# Designing a nanobody against a Leptospira TetR regulator

The target is a TetR family transcriptional regulator from Leptospira interrogans.

Target sequence, possibly a single domain: MKISATQAATIRKSILQIGIHLIRQNGPTVGIQEIADKAKIPKGSFYNYFSSKDQFLIEALEEYTQNAILWNDQTLKKGNKNYSIYTNKK

Starting nanobody, numbered sequentially along its chain: QVQLQESGGGLVQPGGSLRLSCAASGDISNIWFSGWYRQSPGKQRELVATIVEGDIALHVYSVKGRFTISRENAKNAWYLQMNSLKPEDTGVYYCHAVFKSGGISWGQGTQVTVSS

Predicted starting complex, target first:
């Protein structure tokens, strides 16, 4: 099935968010099969979006960290002093 | 909450080396990711390297082969050995930790300047 670049980016982001959720629940050693199952895609399709588990972990960490920074900016609006950032837990 | 403090930054010529240290104020056994970010002038803060629980070291492509991250649990510390430094590596380097609880801690940052 052919999908647009926009659709592919949206699916990729969804897989990333699902993986972040699983990492938060079970730790960063969560398997690709588990992520793919939760995303309702074949395991092989995961590799259409991420070249490796390592690439996925790097991107998941970056996305998680960026979301925490954005949350803190909206809530506190303080200078760039060193804060310990605490994100909302589910 | 664990507090993080960087050391080891400085001015170095291209091709030189620096070793950054991150000292944590408490036990680091509850940390999933322990790593380093950097912020270059005019750019967003970006991941450089991290250690995933279970001692898996991950480096971004631009530093792979030049930088090595390591962690000493007994000393509540992790390190970034930076070799073959380039002007593009100039920036403020921050320790970064993600805890099992989901919380994040940052250090204050240490300046690394690579300049002729």
């Amino acid at each position: 099935m052919k999908i647009s670049a926009t659709q592919a980016a949206t699916i990729r982001k969804s897989i990333l968010q699902i993986g972040i959720h699983l990492i938060r629940q079970n730790g960063p050693t969560v398997g690709i099969q588990e992520i793919a199952d939760k995303a309702k895609i074949p395991k092989g399709s995961f590799y259409n979006y991420f070249s490796s588990k390592d690439q996925f972990l790097i991107e998941a960490l970056e996305e998680y960290t960026q979301n925490a920074i954005l949350w803190n900016d909206q809530t506190l609006k303080k200078g760039n002093k060193n804060y310990s950032i605490y994100t909302n837990k589910k | 909450q664990v507090q993080l403090q960087e050391s080891g930054g400085g001015l170095v010529q291209p091709g030189g080396s620096l070793r950054l240290s991150c000292a944590a104020s408490g036990d680091i056994s509850n940390i999933w990711f322990s790593g380093w970010y950097r912020q270059s002038p005019g750019k967003q803060r970006e991941l450089v390297a991290t250690i995933v629980e279970g001692d898996i070291a991950l480096h971004v492509y631009s530093v792979k082969g030049r930088f090595t991250i390591s962690r000493e649990n007994a000393k509540n510390a992790w390190y970034l050995q930076m070799n073959s430094l380039k002007p593009e590596d100039t920036g403020v380097y921050y320790c970064h930790a993600v805890f099992k609880s989901g919380g994040i801690s940052w250090g204050q940052g240490t300046q690394v300047t690579v300049s002729s």

All structures and binding outcomes here are computational predictions, and none comes from an assay.

## Variant 1

What does G102N, in the binder's CDR3, do to the starting design?

Predicted binding is stronger. N102 keeps glycine's backbone hydrogen bond to target Y64, and adds packing against target R24 and a hydrogen bond to its backbone. This polar link plausibly helps, although the pose also shifts, bringing binder W32 against target N26 and binder F33 against target I23. G102N is kept, making this the parent sequence for the next comparison.

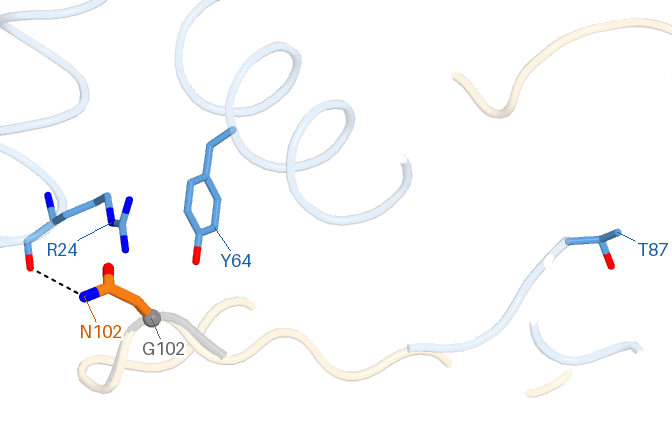
G102N is shown with the old side chain gray, the new one orange, and target R24, Y64 and T87 blue. Throughout, dashed lines are the polar contacts of just the one model drawn; the text follows the consensus of the predictions, so the two can differ.

## Variant 2

How does F33K in CDR1 fare alongside G103S and S105L in CDR3?

The combination is computed to be strongly unfavorable, and no reliable pose emerges. F33 lay against target I23, P28 and L61, while the other two positions contributed little contact. A charge in that nonpolar patch is a likely problem, but its effect is not isolated.

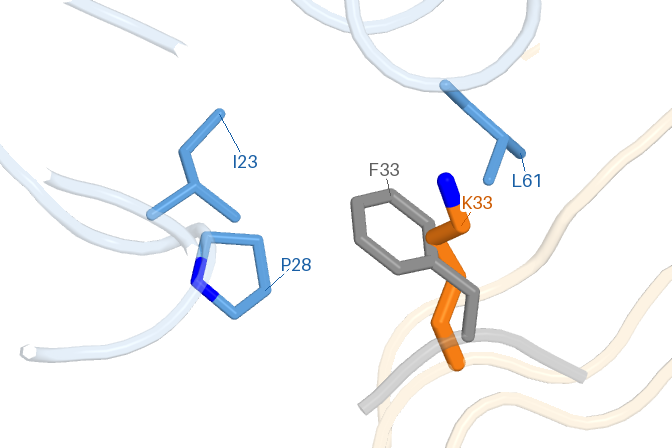
F33K is shown with target I23, P28 and L61.

## Variant 3

What happens with F33V alone?

Predicted binding is much weaker, and the binder cannot be placed with confidence. Valine is still hydrophobic, so the patch at target I23, P28 and L61 appears to need the reach or flat face of the ring too.

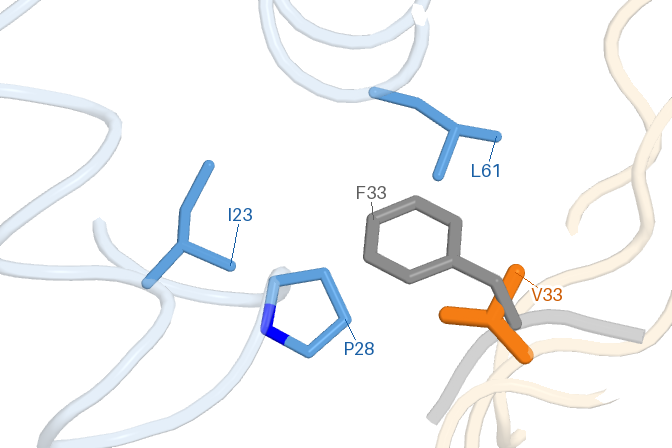
F33V appears beside target I23, P28 and L61.

## Variant 4

What is the effect of N102W in CDR3?

This replacement is computed to be unfavorable, with no dependable pose. Asparagine hydrogen-bonded to the backbone of target R24, and a bulky indole probably cannot reproduce the small amide's geometry.

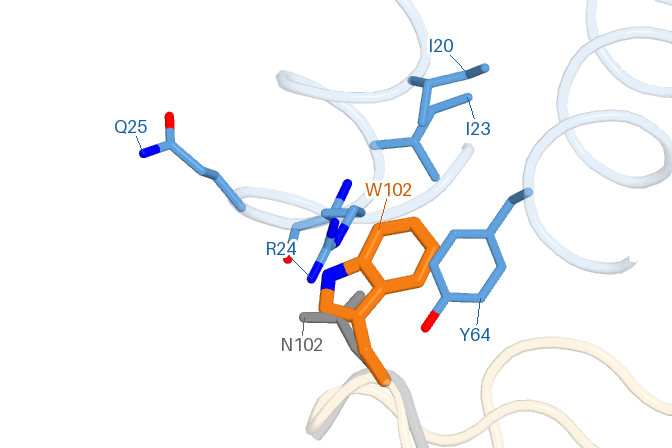
N102W is drawn near target I23, R24 and Y64.

## Variant 5

How does L58W in CDR2 compare with the parent sequence?

Predicted binding is weaker, and the docking is uncertain. Leucine rested on target D54, L57 and I58, a helical surface that may leave too little room for tryptophan.

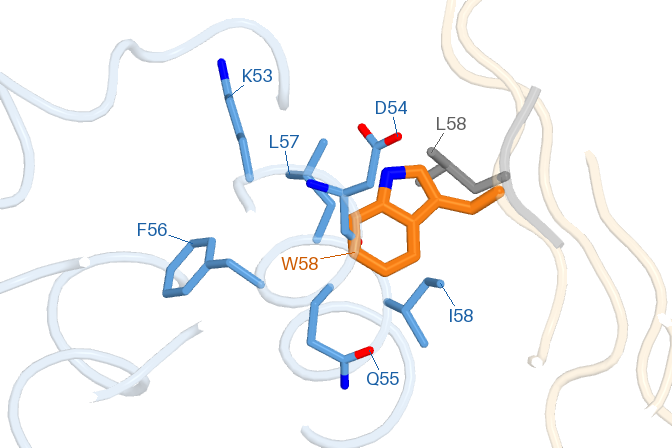
L58W is shown with target D54, L57 and I58.

## Variant 6

What follows from W32A, L58M and N102I, one in each CDR?

Together they are computed to be unfavorable. W32 covered target I23, R24, N26, G27 and P28, whereas alanine only grazes P28. I102 loses the hydrogen bonds to target R24 and Y64, and in the shifted pose binder H96 leaves target L61. M58 retains leucine's partners, so the other two replacements are the likelier causes.

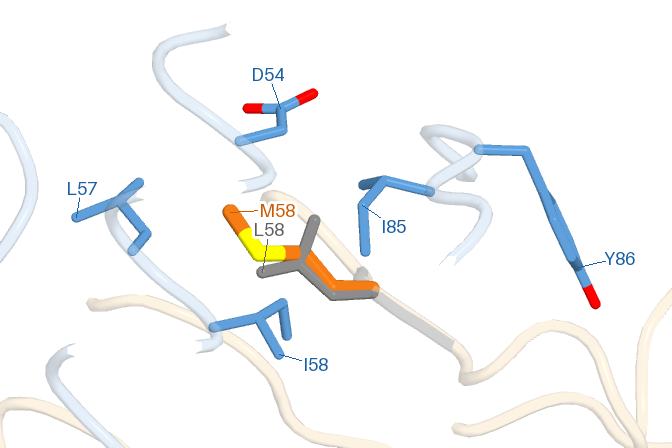
L58M appears with target D54, L57 and I58.

## Variant 7

How does the binder respond to W32I in CDR1?

Its predicted binding is weaker, and its placement is unresolved. Isoleucine is nonpolar but probably too small to span target I23, R24 and the adjoining loop as tryptophan does.

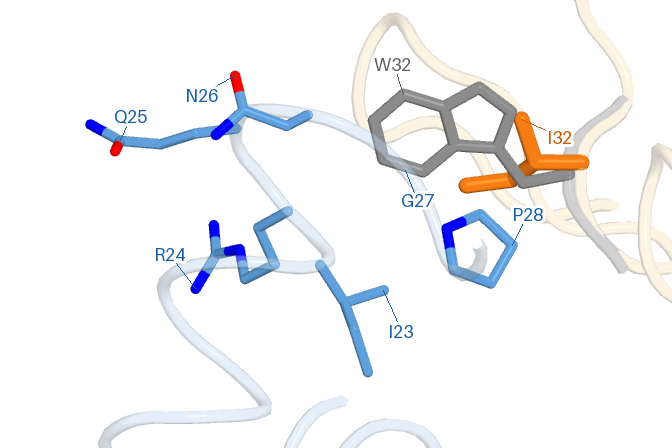
W32I is drawn beside the target stretch from I23 to P28.

## Variant 8

What do L58F in CDR2 and H96Y in CDR3 do together?

The pair is computed to be unfavorable and yields no trustworthy pose. L58 contacted target D54, L57 and I58, while H96 touched target L61 and hydrogen-bonded to T65. Either larger side chain could disturb the fit.

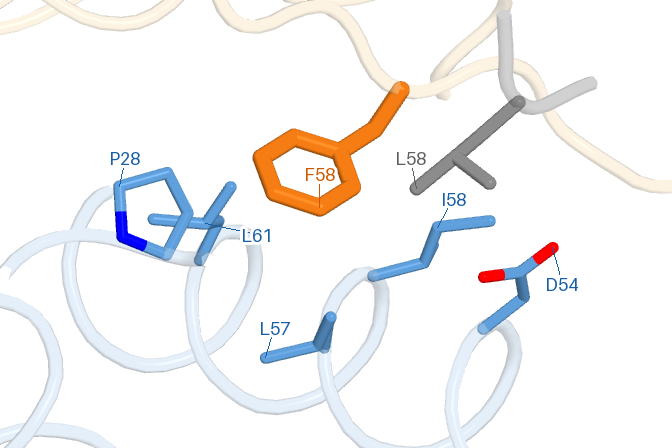
L58F is shown near target D54, L57, I58 and L61.

## Variant 9

What does W32S do in CDR1?

Predicted binding becomes much weaker, with no credible placement. Small, polar serine presumably gives up even more of the packing around target I23, R24 and P28 than isoleucine does.

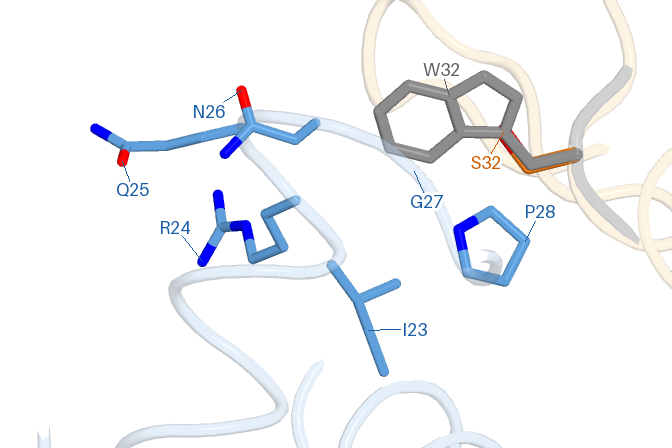
W32S appears beside the target stretch from I23 to P28.

## Variant 10

How does G103Y in CDR3 fare?

It is computed to be favorable. Glycine only brushed target Y64, and tyrosine only brushes target N72 in a shifted pose, so these contacts do not explain the gain. G103Y joins the parent sequence.

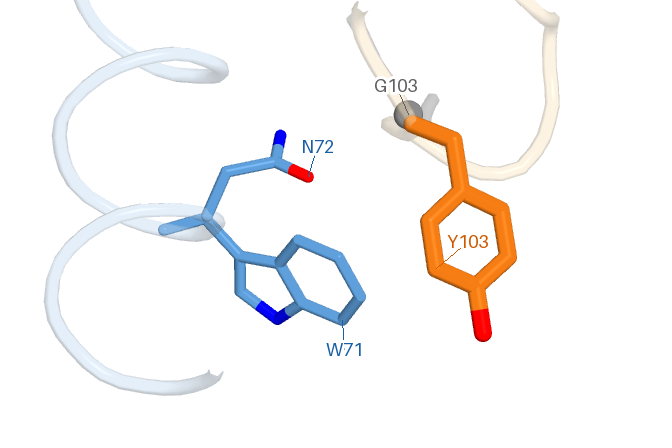
G103Y is shown with target W71 and N72.

## Variant 11

What results from pairing L58Q in CDR2 with F99Y in CDR3?

Predicted binding is weaker. Q58 loses leucine's hold on target D54, L57 and I58, while position 99 has no lasting contact before or after. The pose moves and binder Y103 gains packing and a hydrogen bond at target N88, apparently too little to offset the lost nonpolar contact.

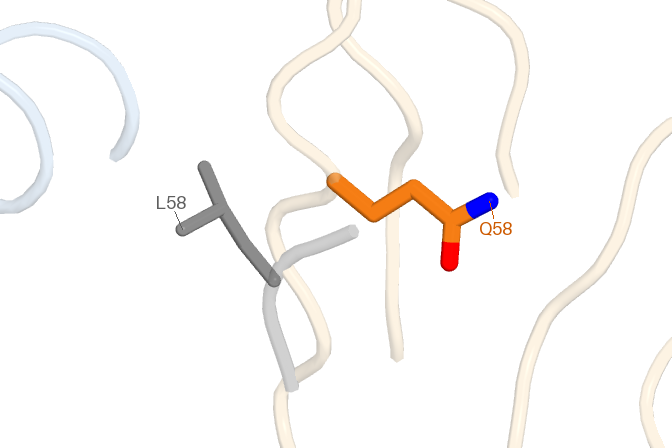
L58Q is shown with no target residue near enough to draw.

## Variant 12

What is the effect of I104Y in CDR3?

The replacement is computed to be unfavorable. Isoleucine sat against target T65, A68 and I69, while tyrosine meets Y64 and A68 in an altered pose. A compact aliphatic side chain seems to fit this helix face better.

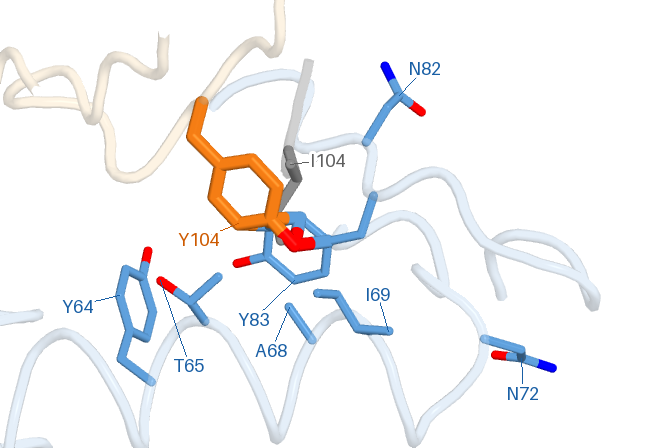
I104Y is drawn with target Y64, T65, A68 and I69.

## Variant 13

How do W32P in CDR1 and L58R in CDR2 affect the design?

Predicted binding is far weaker, and no pose is convincing. Proline removes the ring that now lies against target I23, R24 and Y64, and arginine brings charge to a position facing target L57 and I58. Both could hurt, and their shares cannot be separated.

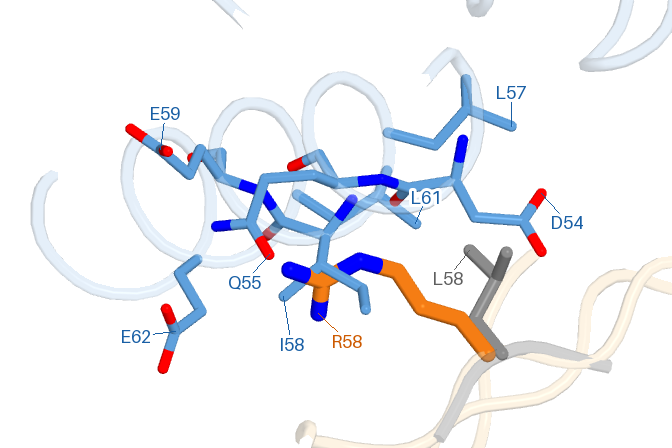
L58R appears near target D54, L57 and I58.

## Variant 14

What happens when CDR3 receives V98L, K100R and Y103G?

The set is computed to be strongly unfavorable, leaving the complex poorly defined. V98 rested on target Y64, while K100 and Y103 only skimmed target R24 and N72, respectively. Y103G undoes an earlier gain, and crowding by L98 may add to the loss.

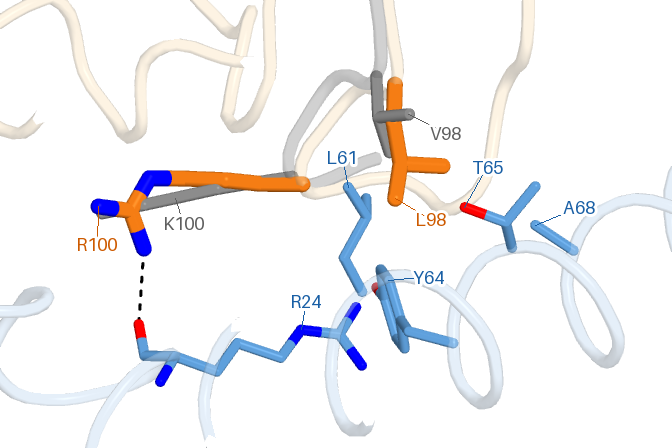
V98L and K100R are shown with target R24, L61 and Y64.

## Variant 15

How does L58H alone fare in CDR2?

It makes predicted binding weaker. The pose shifts, and histidine keeps target D54 and I58 but loses L57. A polar ring probably matches this partly hydrophobic surface less well than leucine.

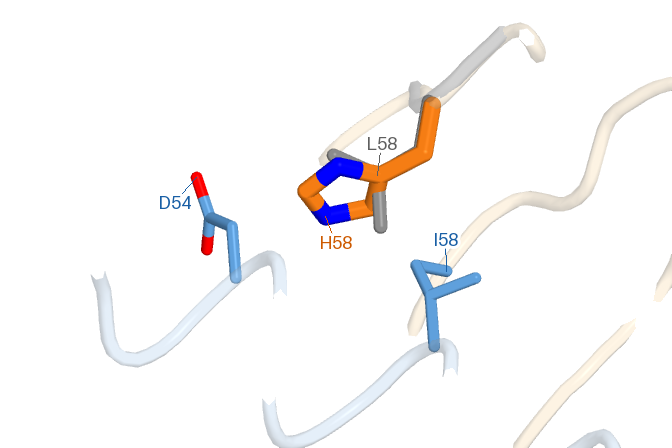
L58H is drawn beside target D54 and I58.

## Variant 16

What do I56W in CDR2 and K100W in CDR3 do together?

Predicted binding is stronger. W56 extends isoleucine's contact with target P28 to T29. Where lysine hardly reached target R24, W100 lies against it and adds a backbone hydrogen bond. As the pose adjusts, binder N102 also settles against target Y64. Broader coverage by either ring may explain the gain, and both replacements enter the parent sequence.

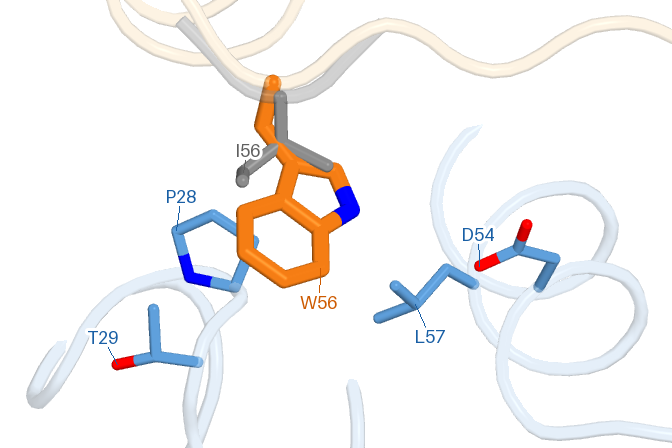
I56W appears with target P28, T29, D54 and L57.

## Variant 17

What follows from S34N in CDR1 with V52L and E53D in CDR2?

The trio is computed to be favorable. V52 reached only target P28, whereas the longer leucine also meets I23, L57 and L61. D53 rests on target P28, which glutamate merely grazed, and position 34 still has no stable contact. Binder N102 gains a hydrogen bond to target R24, binder W32 trades target I23 for I20, and binder K64 loses a salt bridge to target D54. Fuller hydrophobic packing by L52 is a plausible cause, though not isolated. All three are carried forward.

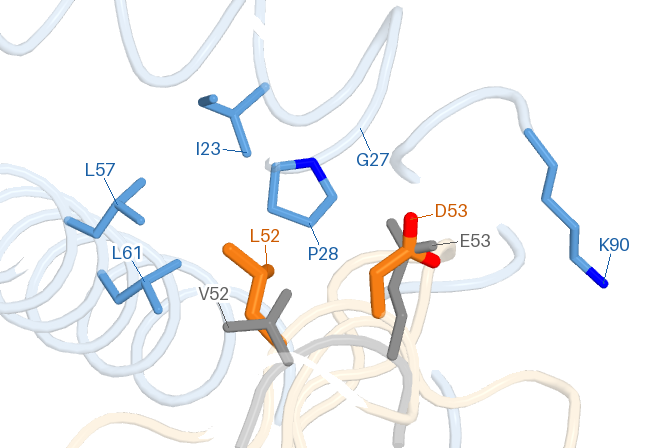
V52L and E53D are shown with target I23, P28, L57 and L61.

## Variant 18

How does F33R in CDR1 compare with the parent sequence?

Predicted binding is much weaker. Phenylalanine contacted target L61 and Y64. Arginine keeps L61 and hydrogen-bonds to its backbone and to target T65, but loses Y64. The shifted pose adds other contacts, including a salt bridge, while separating binder W32, L52 and D53 from target I20, L61 and P28, respectively. New polar bonds apparently cannot replace the lost packing.

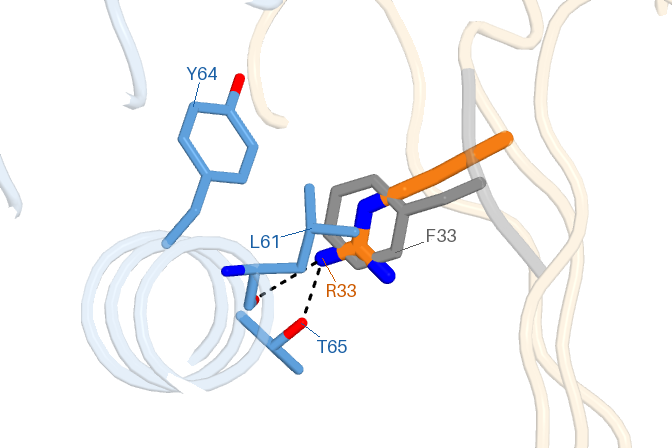
F33R is drawn with target L61, Y64 and T65.

## What this target wants from a binder

The best design is variant 17, carrying S34N, V52L, E53D, I56W, K100W, G102N and G103Y. Its predicted binding is much stronger than the starting design's, and its interface is modelled with moderate confidence.

Final sequence: QVQLQESGGGLVQPGGSLRLSCAASGDISNIWFNGWYRQSPGKQRELVATILDGDWALHVYSVKGRFTISRENAKNAWYLQMNSLKPEDTGVYYCHAVFWSNYISWGQGTQVTVSS

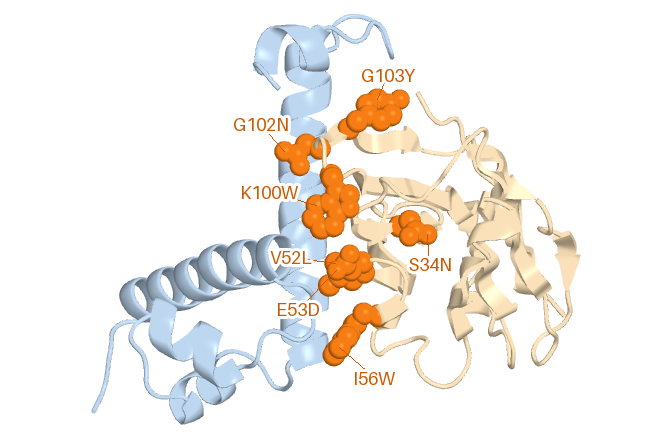
The final complex shows the target in pale blue, the binder in pale orange, and side chains changed from the start as orange spheres.

The predictions favor aromatic rings at binder positions 32 and 33, covering target I20, R24, L61 and Y64. They favor medium aliphatic side chains on the helices, with binder L58 against target D54, L57 and I58, and binder I104 against target A68 and I69. Binder L52 and W56 around target P28, and binder W100 on target R24, are supported only as members of groups. A small polar amide suits binder position 102, which hydrogen-bonds to target R24 and Y64. Binder Y103 is also favored and ends up hydrogen-bonded to target N80, though its initial benefit is unexplained.

The predictions argue against shrinking binder W32 or F33, putting positive charge at 33, making 58 bulky or polar, and placing large rings at 102 or 104.